Biochemist: The target is 3-deoxy-D-manno-octulosonic acid kinase from Alcaligenes: MNVTSETVFSLPGGGTLLAPELVDQLDLNPDALQAWFEATSYGDQASKVGQGGRQAAWFVNGPFGQAVLRHYRRGGLVARFNESAYLWQGASRTRSWREFQVMSYLYNKGLAVPKVLAGAWWQQGFWYHAALISQRVPNVQPLALSLDRASPEAVAHEIVRMHQFEVWHADLNAYNILLDANDKVWLIDFDRARQGPVSPAQALGNVQRLRRSLLKVCGPRGDQWWEQMFSAYHRETQR

The starting minibinder is: MKVKNEKEYKEALKEFKKKMRELKKKAKNPKDLMNDFDKLFDEYEDYFEDNEDYYFAFQDEAFKLLDELLEEFD

Co-folded model of the target and the binder:
């Protein structure tokens, strides 16, 4: 059982988990908290990340500092009709609650992941919407755009550590691995990640998903780089 | 197809397992199987997206089967 005593802070029609350091330092009334999760509330202190129109992520600068605000979206046929609504099964089963827990755990274990600041949900009938706020890591680029300076050994090391901490990433790809200005490797996007012993097959699944991503976005150069990374991964797990 | 109940879950899982065994028969080595698995697994994850219990149960079954099939290359 990895459930801890978690304090839920109220939102209009929902709730949020908060990083402990925010509780004593910031205004926590429900309307003030609600504004954290609305990009329009930041004015010119918010800028889009990724696609326009259906943008799900924002760089924001709020009372908690510089962060990424992400509203959960899903794909497939449901996305065509209601891409942001998920079946309600209780607060602790929401994507935001679960991701907040996994990221907090990994951060406290010393894995290079952004510090998660808040994980929120809003229930409407049988459905919910959710959002996450996490620390913005400054001056990062995804592995997909920085392959020429990315150390296969450094990336392998972070993935091995994630698996040793008993976390399986649900979608390990070339955009969920970031390099900062010092070439430090960061892992992001722990939506639907699993806690528990990681089997050899699960571990291979993570690295094979990364291979497919690298092939798709970087071609043969990506596959060649991946072979070096996988060799390093294998060496480190054989110890 | 989005799985809504246990009957549909069992049917989709059975179909997935059949396809996995077919991929194993065609695979020349573990790397071929891993590549094909990733594509098939990604396709089937979408069927279970609406129910967390089925989503995680599917993953457990898929990786259990993958482990068994990888061992058969001996």
């Amino acid at each position: 059982m990895n459930v801890t005593s978690e304090t839920v802070f109220s939102l209009p029609g929902g709730g949020t988990l908060l990083a402990p350091e925010l509780v004593d330092q910031l205004d926590l009334n429900p309307d003030a908290l609600q504004a954290w999760f609305e990009a329009t509330s930041y004015g010119d202190q918010a800028s889009k990340v990724g696609q326009g129109g259906r943008q799900a992520a924002w760089f924001v600068n709020g009372p908690f500092g510089q962060a990424v605000l992400r509203h959960y979206r899903r794909g497939g046929l449901v996305a065509r009709f209601n891409e942001s609504a998920y079946l309600w099964q209780g607060a602790s089963r929401t994507r935001s609650w679960r991701e907040f827990q996994v990221m907090s755990y990994l951060y406290n274990k010393g894995l290079a992941v952004p510090k998660v600041l808040a994980g929120a949900w809003w229930q409407q009938g049988f459905w919910y919407h959710a959002a996450l706020i996490s620390q913005r890591v400054p001056n990062v680029q995804p592995l997909a755009l920085s392959l020429d300076r990315a150390s296969p050994e450094a990336v392998a090391h972070e993935i091995v550590r994630m698996h040793q901490f008993e976390v399986w990433h649900a979608d390990l790809n070339a955009y969920n691995i970031l390099l900062d200005a010092n070439d430090k490797v960061w892992l992001i996007d722990f939506d639907r990640a699993r806690q528990g012993p990681v089997s050899p097959a699960q571990a291979l699944g993570n690295v094979q998903r990364l291979r497919r991503s690298l092939l798709k976005v970087c071609g043969p150069r990506g596959d060649q780089w991946w072979e070096q990374m996988f060799s390093a991964y294998h060496r480190e797990t054989q110890r | 197809m989005k799985v809504k109940n246990e009957k549909e879950y069992k049917e989709a899982l059975k179909e997935f397992k059949k396809k996995m065994r077919e991929l194993k028969k065609k695979a020349k080595n573990p790397k071929d199987l891993m590549n094909d698995f990733d594509k098939l697994f990604d396709e089937y994850e979408d069927y279970f997206e609406d129910n967390e219990d089925y989503y995680f149960a599917f993953q457990d079954e898929a990786f259990k089967l993958l482990d068994e099939l990888l061992e058969e290359f001996d």

All structures and binding effects here are computed rather than measured. What does D38H, in the binder's second helix, do?

Structural biologist: Predicted binding is far weaker. The binder's D38 lies against the target's R209 and R212, forming salt bridges with both. With histidine, the binder has no reliable placement, plausibly because a mostly neutral ring cannot replace that negative charge. D38 stays.

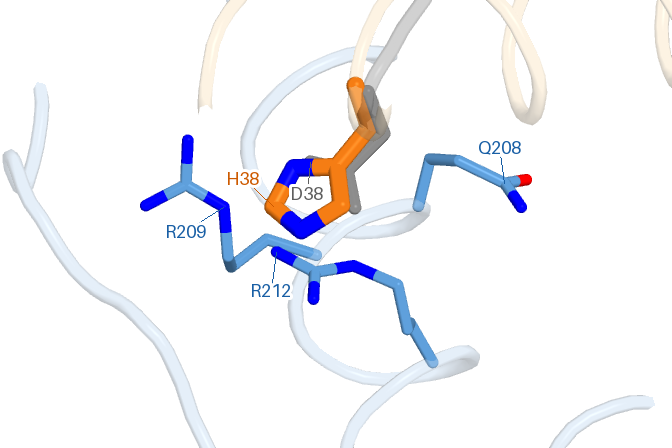
D38H overlaid on the parent's pose near target Q208, R209 and R212, with the old side chain gray, the new one orange and target residues blue. Here and below, any dashes link polar atoms that lie close in one sampled model; a bond that most other predictions lack is treated as absent in the text.

Biochemist: What about F56Y, in the third helix?

Structural biologist: It ranks better and becomes the parent sequence. Tyrosine keeps phenylalanine's packing against target R194 and adds a backbone hydrogen bond with that residue, which probably explains the gain. Binder K31 also comes close to the similarly charged target R211.

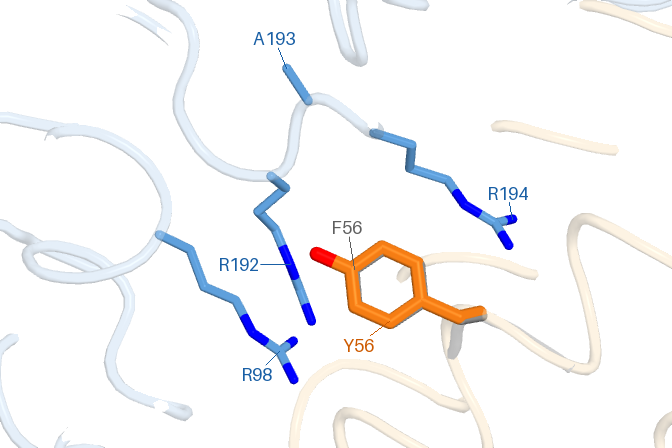
F56Y beside target R192, A193 and R194.

Biochemist: And E52L with Y56H, in the same helix?

Structural biologist: The pair outperforms the parent in silico, and both are kept. L52 trades glutamate's salt bridges with target R95, R98 and R192 for packing against them, as arginine's long side chain allows. H56 still rests on target R194 and hydrogen bonds to the backbone of R192 and A193. Either mutation could be responsible.

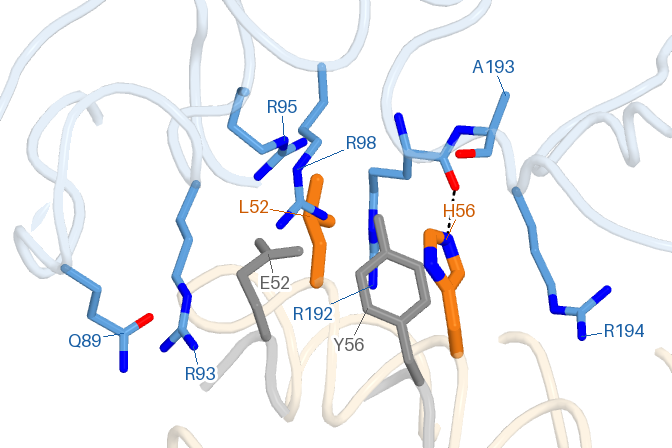
E52L and Y56H among target R95, R98, R192, A193 and R194.

Biochemist: How does L52Y fare alongside its neighbor D53N?

Structural biologist: It ranks far worse and is dropped. In the parent, L52 sits against those arginines while D53 forms salt bridges with target R93 and R98. A bulkier ring and a lost charge might each disturb this patch, but the candidate's pose is too uncertain to tell.

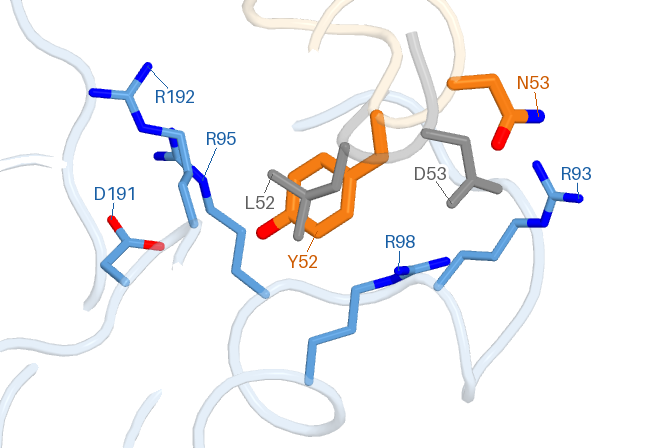
L52Y and D53N with target R93, R95, R98 and R192.

Biochemist: What happens with D42Y and D46N, in the second helix?

Structural biologist: That candidate is far inferior by the score, so the parent stands. Y42 hydrogen bonds to target R209 but gives up aspartate's salt bridge to R212, and N46 loses a faint contact with target G75 and G76. Binder D38 also disengages from R209. Removing acids from a helix facing arginines is the likely cost.

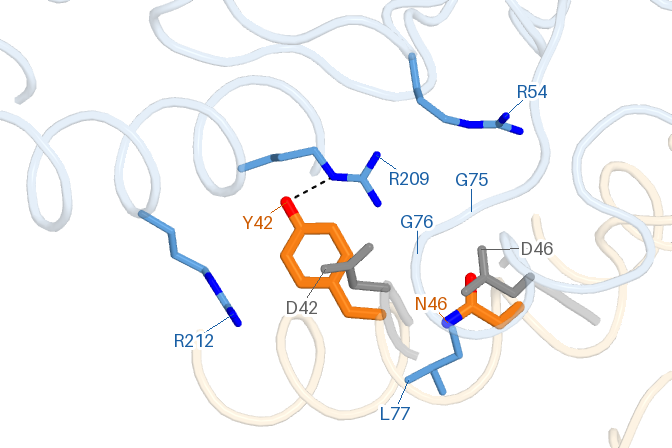
D42Y and D46N near target G75, G76, R209 and R212.

Biochemist: And D38T combined with F63I, in the third helix?

Structural biologist: Predicted binding is much weaker, and neither is kept. The parent's D38 pairs with target R209 and R212, while its F63 covers target W168, A201, Q202 and G205. No dependable pose emerges for the candidate. Given D38H, losing the aspartate may be enough, although isoleucine could contribute.

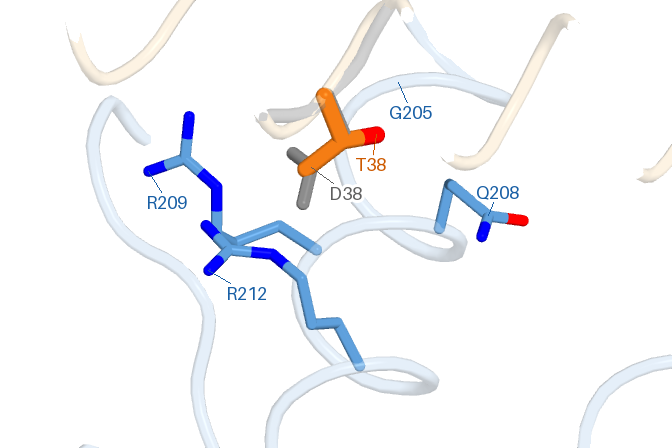
D38T overlaid on the parent's pose near target Q208, R209 and R212.

Biochemist: What does N35D do in the second helix?

Structural biologist: It ranks about level with the parent, which is retained. Aspartate preserves asparagine's hydrogen bond to target Q208 and adds a salt bridge to R211. The contacts don't explain why that brings no benefit.

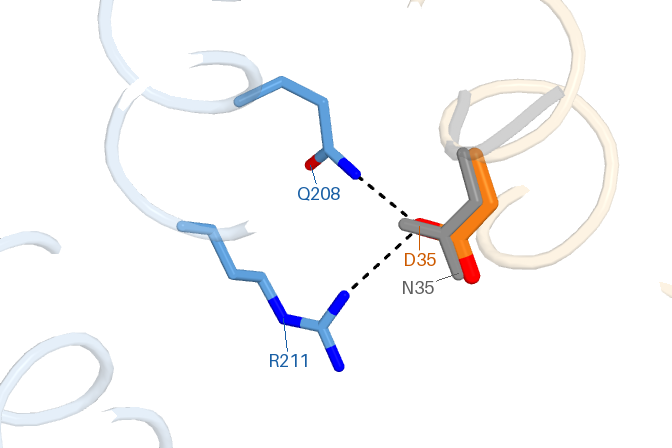
N35D beside target Q208 and R211.

Biochemist: How about D67Y, late in the third helix?

Structural biologist: It underperforms in silico and is set aside. Tyrosine settles against target A201, which aspartate only grazes. However, binder K4 leaves target L87, and binder Q59 loses its hydrogen bond to target Q202. Those losses may outweigh the added packing.

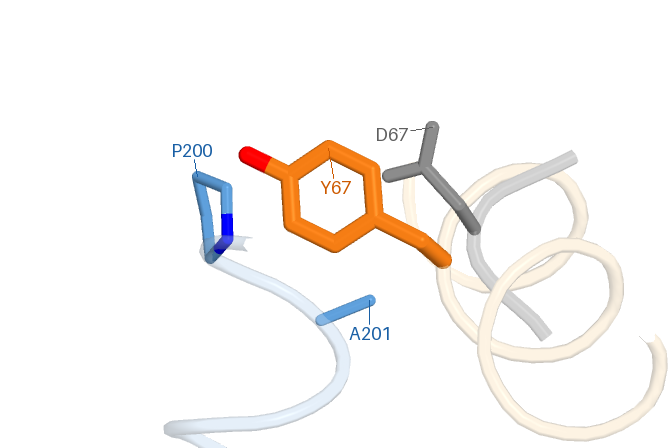
D67Y beside target P200 and A201.

Biochemist: Suppose D67Y comes with adjacent L66Q and with K39S in the second helix?

Structural biologist: Predicted binding is stronger, making this the parent sequence. Y67 now spreads across target P200, A201 and L204, a nonpolar patch suited to a ring. Q66 hydrogen bonds to target Q208, whereas leucine has no lasting contact. S39 largely gives up lysine's packing against target R212, and binder D42 gains a salt bridge to target R209. Since D67Y alone ranks worse, at least one of its companions seems necessary.

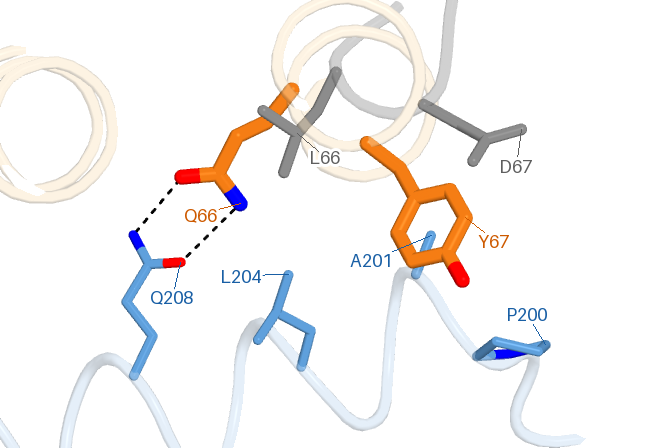
D67Y and L66Q with target P200, A201, L204 and Q208.

Biochemist: What about the loop mutations K2L and D50R?

Structural biologist: Together they rank worse and are discarded. L2 keeps lysine's contact with target V78 and removes a positive charge near R74. But D50 forms a salt bridge with target R74 and a hydrogen bond to the backbone of L87, while R50 merely skims that surface. The charge reversal looks the likelier cause.

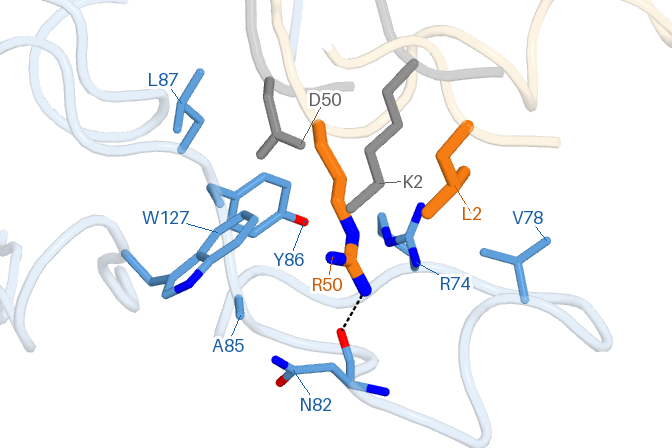
D50R and K2L near target R74, V78 and L87.

Biochemist: And D38N with the reversion L52E?

Structural biologist: This candidate underperforms badly in silico, leaving the parent unchanged. N38 still touches target R212 but loses aspartate's hydrogen bonds with Q208 and R212. E52 forms a salt bridge with target R192 yet lacks leucine's packing against R95 and R98. Both sites lose something, so I can't assign the blame.

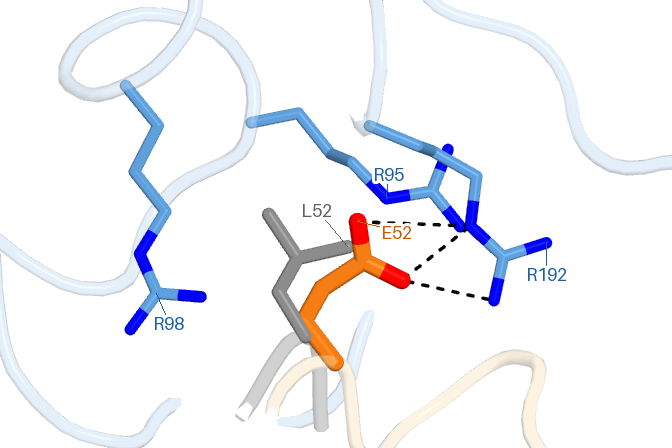
L52E among target R95, R98 and R192.

Biochemist: How do E49P, in the loop before the third helix, and D53N perform?

Structural biologist: They are inferior by the score and aren't adopted. P49 retains contact with target R74 and a backbone hydrogen bond with R95, but loses glutamate's salt bridge to R95 and hydrogen bond to G75. N53 only brushes target R93, where aspartate pairs with R93 and R98. Lost charge pairing is again a reasonable explanation.

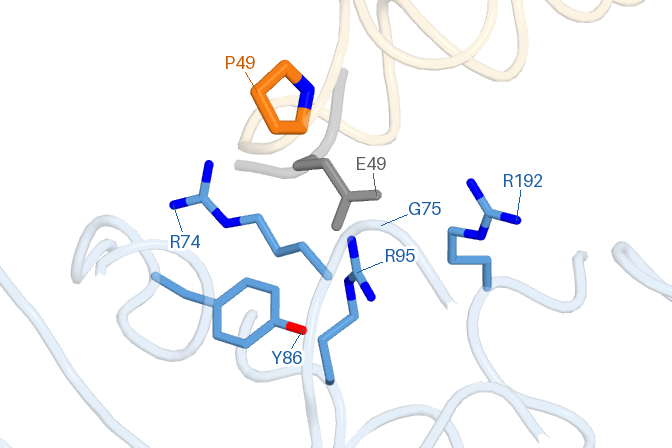
E49P near target R74, G75 and R95.

Biochemist: What of F48Y in the second helix with Y55M in the third?

Structural biologist: Predicted binding is weaker, so both are left behind. Neither residue at binder position 48 engages the target consistently. Y55 lies across target W168, A170 and R192, whereas methionine reaches only R192. That suggests the broad ring matters, though an indirect effect of F48Y remains possible.

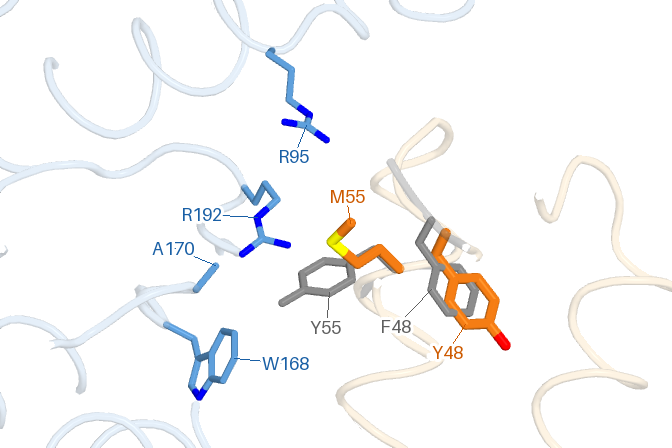
Y55M and F48Y with target W168, A170 and R192.

Biochemist: And H56V with F63M, both in the third helix?

Structural biologist: The pair ranks far worse and is rejected. Valine's side chain cannot make histidine's hydrogen bonds to the target backbone at R192 and A193, and methionine replaces the ring lying against target W168. The binder can't be placed with confidence, so either explanation is tentative.

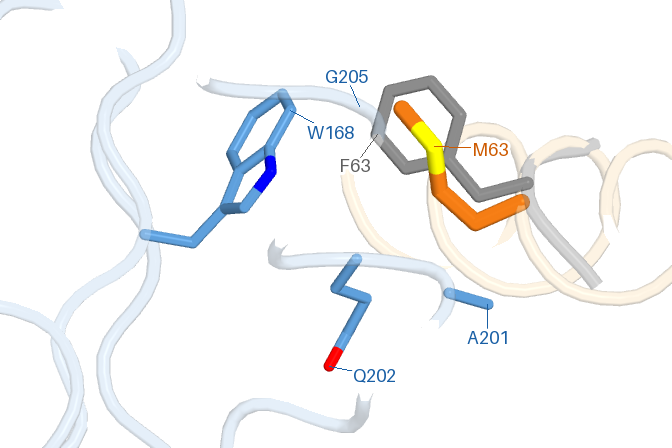
F63M overlaid on the parent's pose near target W168, A201, Q202 and G205.

Biochemist: What happens when N35D is paired with F63N?

Structural biologist: That candidate is superior by the score and becomes the parent sequence. D35 turns a hydrogen bond with target R211 into a salt bridge. N63 stays against target A201 and Q202 while releasing W168 and G205, and binder D46 gains a hydrogen bond to the backbone of target G76. N35D alone makes little difference, but in a different parent, so F63N can't simply take the credit.

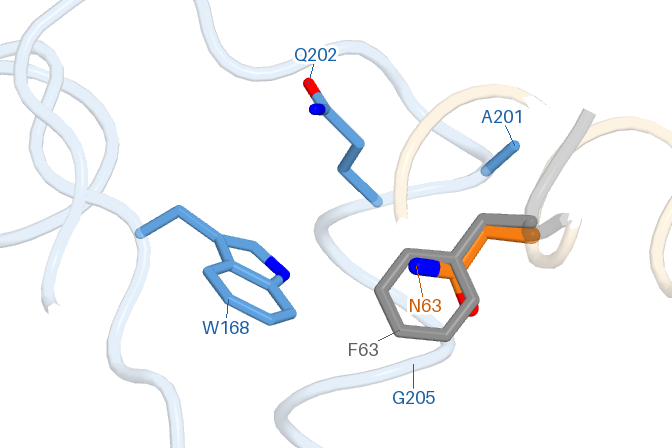
F63N with target W168, A201, Q202 and G205.

Biochemist: How about D38S with Q66M?

Structural biologist: Predicted binding is far weaker, and the parent stands. Both positions lose their hydrogen bonds to target Q208, leaving S38 against target R212 and M66 against L204. Binder D42 also loses its salt bridge to target R209. This fits a need for aspartate at 38, though Q66M may share the cost.

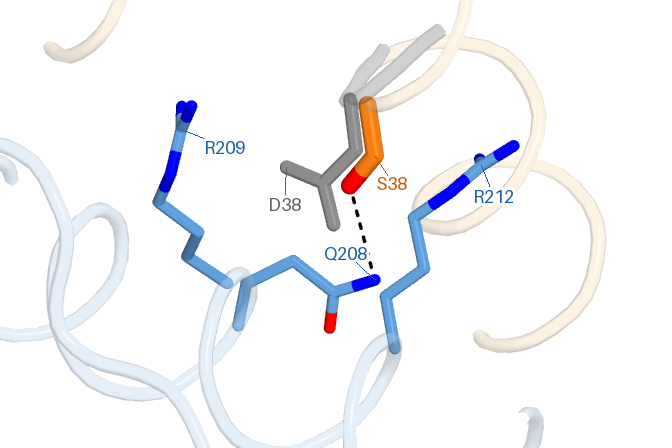
D38S beside target Q208, R209 and R212.

Biochemist: Which sequence is best overall?

Structural biologist: The one carrying N35D, K39S, E52L, F56H, F63N, L66Q and D67Y. It ranks far better than the start and has a confidently predicted interface: MKVKNEKEYKEALKEFKKKMRELKKKAKNPKDLMDDFDSLFDEYEDYFEDNLDYYHAFQDEANKLQYELLEEFD

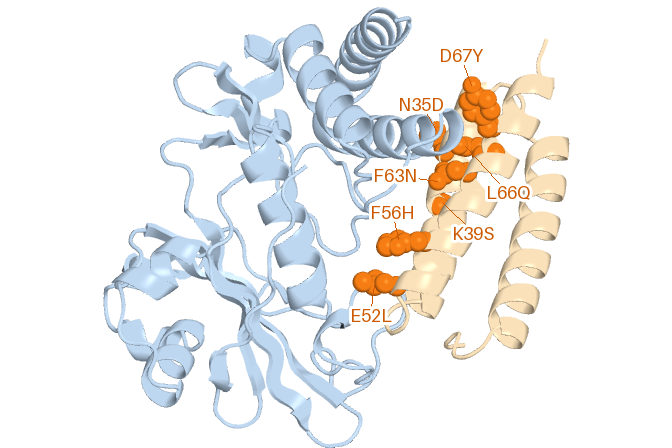
The final complex, with the target pale blue, the binder pale orange and side chains that differ from the start as orange spheres.

Biochemist: So what does this target want from a binder?

Structural biologist: The predictions favor well-placed acids against its arginine-rich surface. Binder D38, beside target Q208 and R212, has the strongest case: every candidate replacing it ranks far worse, although only D38H tests it alone. Paired mutations also support keeping binder D42 near R209 and R212, E49 near R95, D50 near R74, and D53 near R93 and R98.

Packing and hydrogen bonds appear to matter too. The favored binder has leucine at 52 against arginine side chains, tyrosine at 55 against target W168, and a hydrogen-bonding ring at 56 beside R194. It combines glutamine at 66, reaching target Q208, with tyrosine at 67 on the nonpolar patch and a small serine at 39. Position 63 needn't be aromatic, since asparagine serves there.

The predictions argue against neutralizing or reversing those acids, or exchanging the rings at 55 and 56 for nonaromatic, nonpolar side chains. They also caution against judging a mutation by one added contact, since N35D and D67Y are carried forward only in combination with other changes.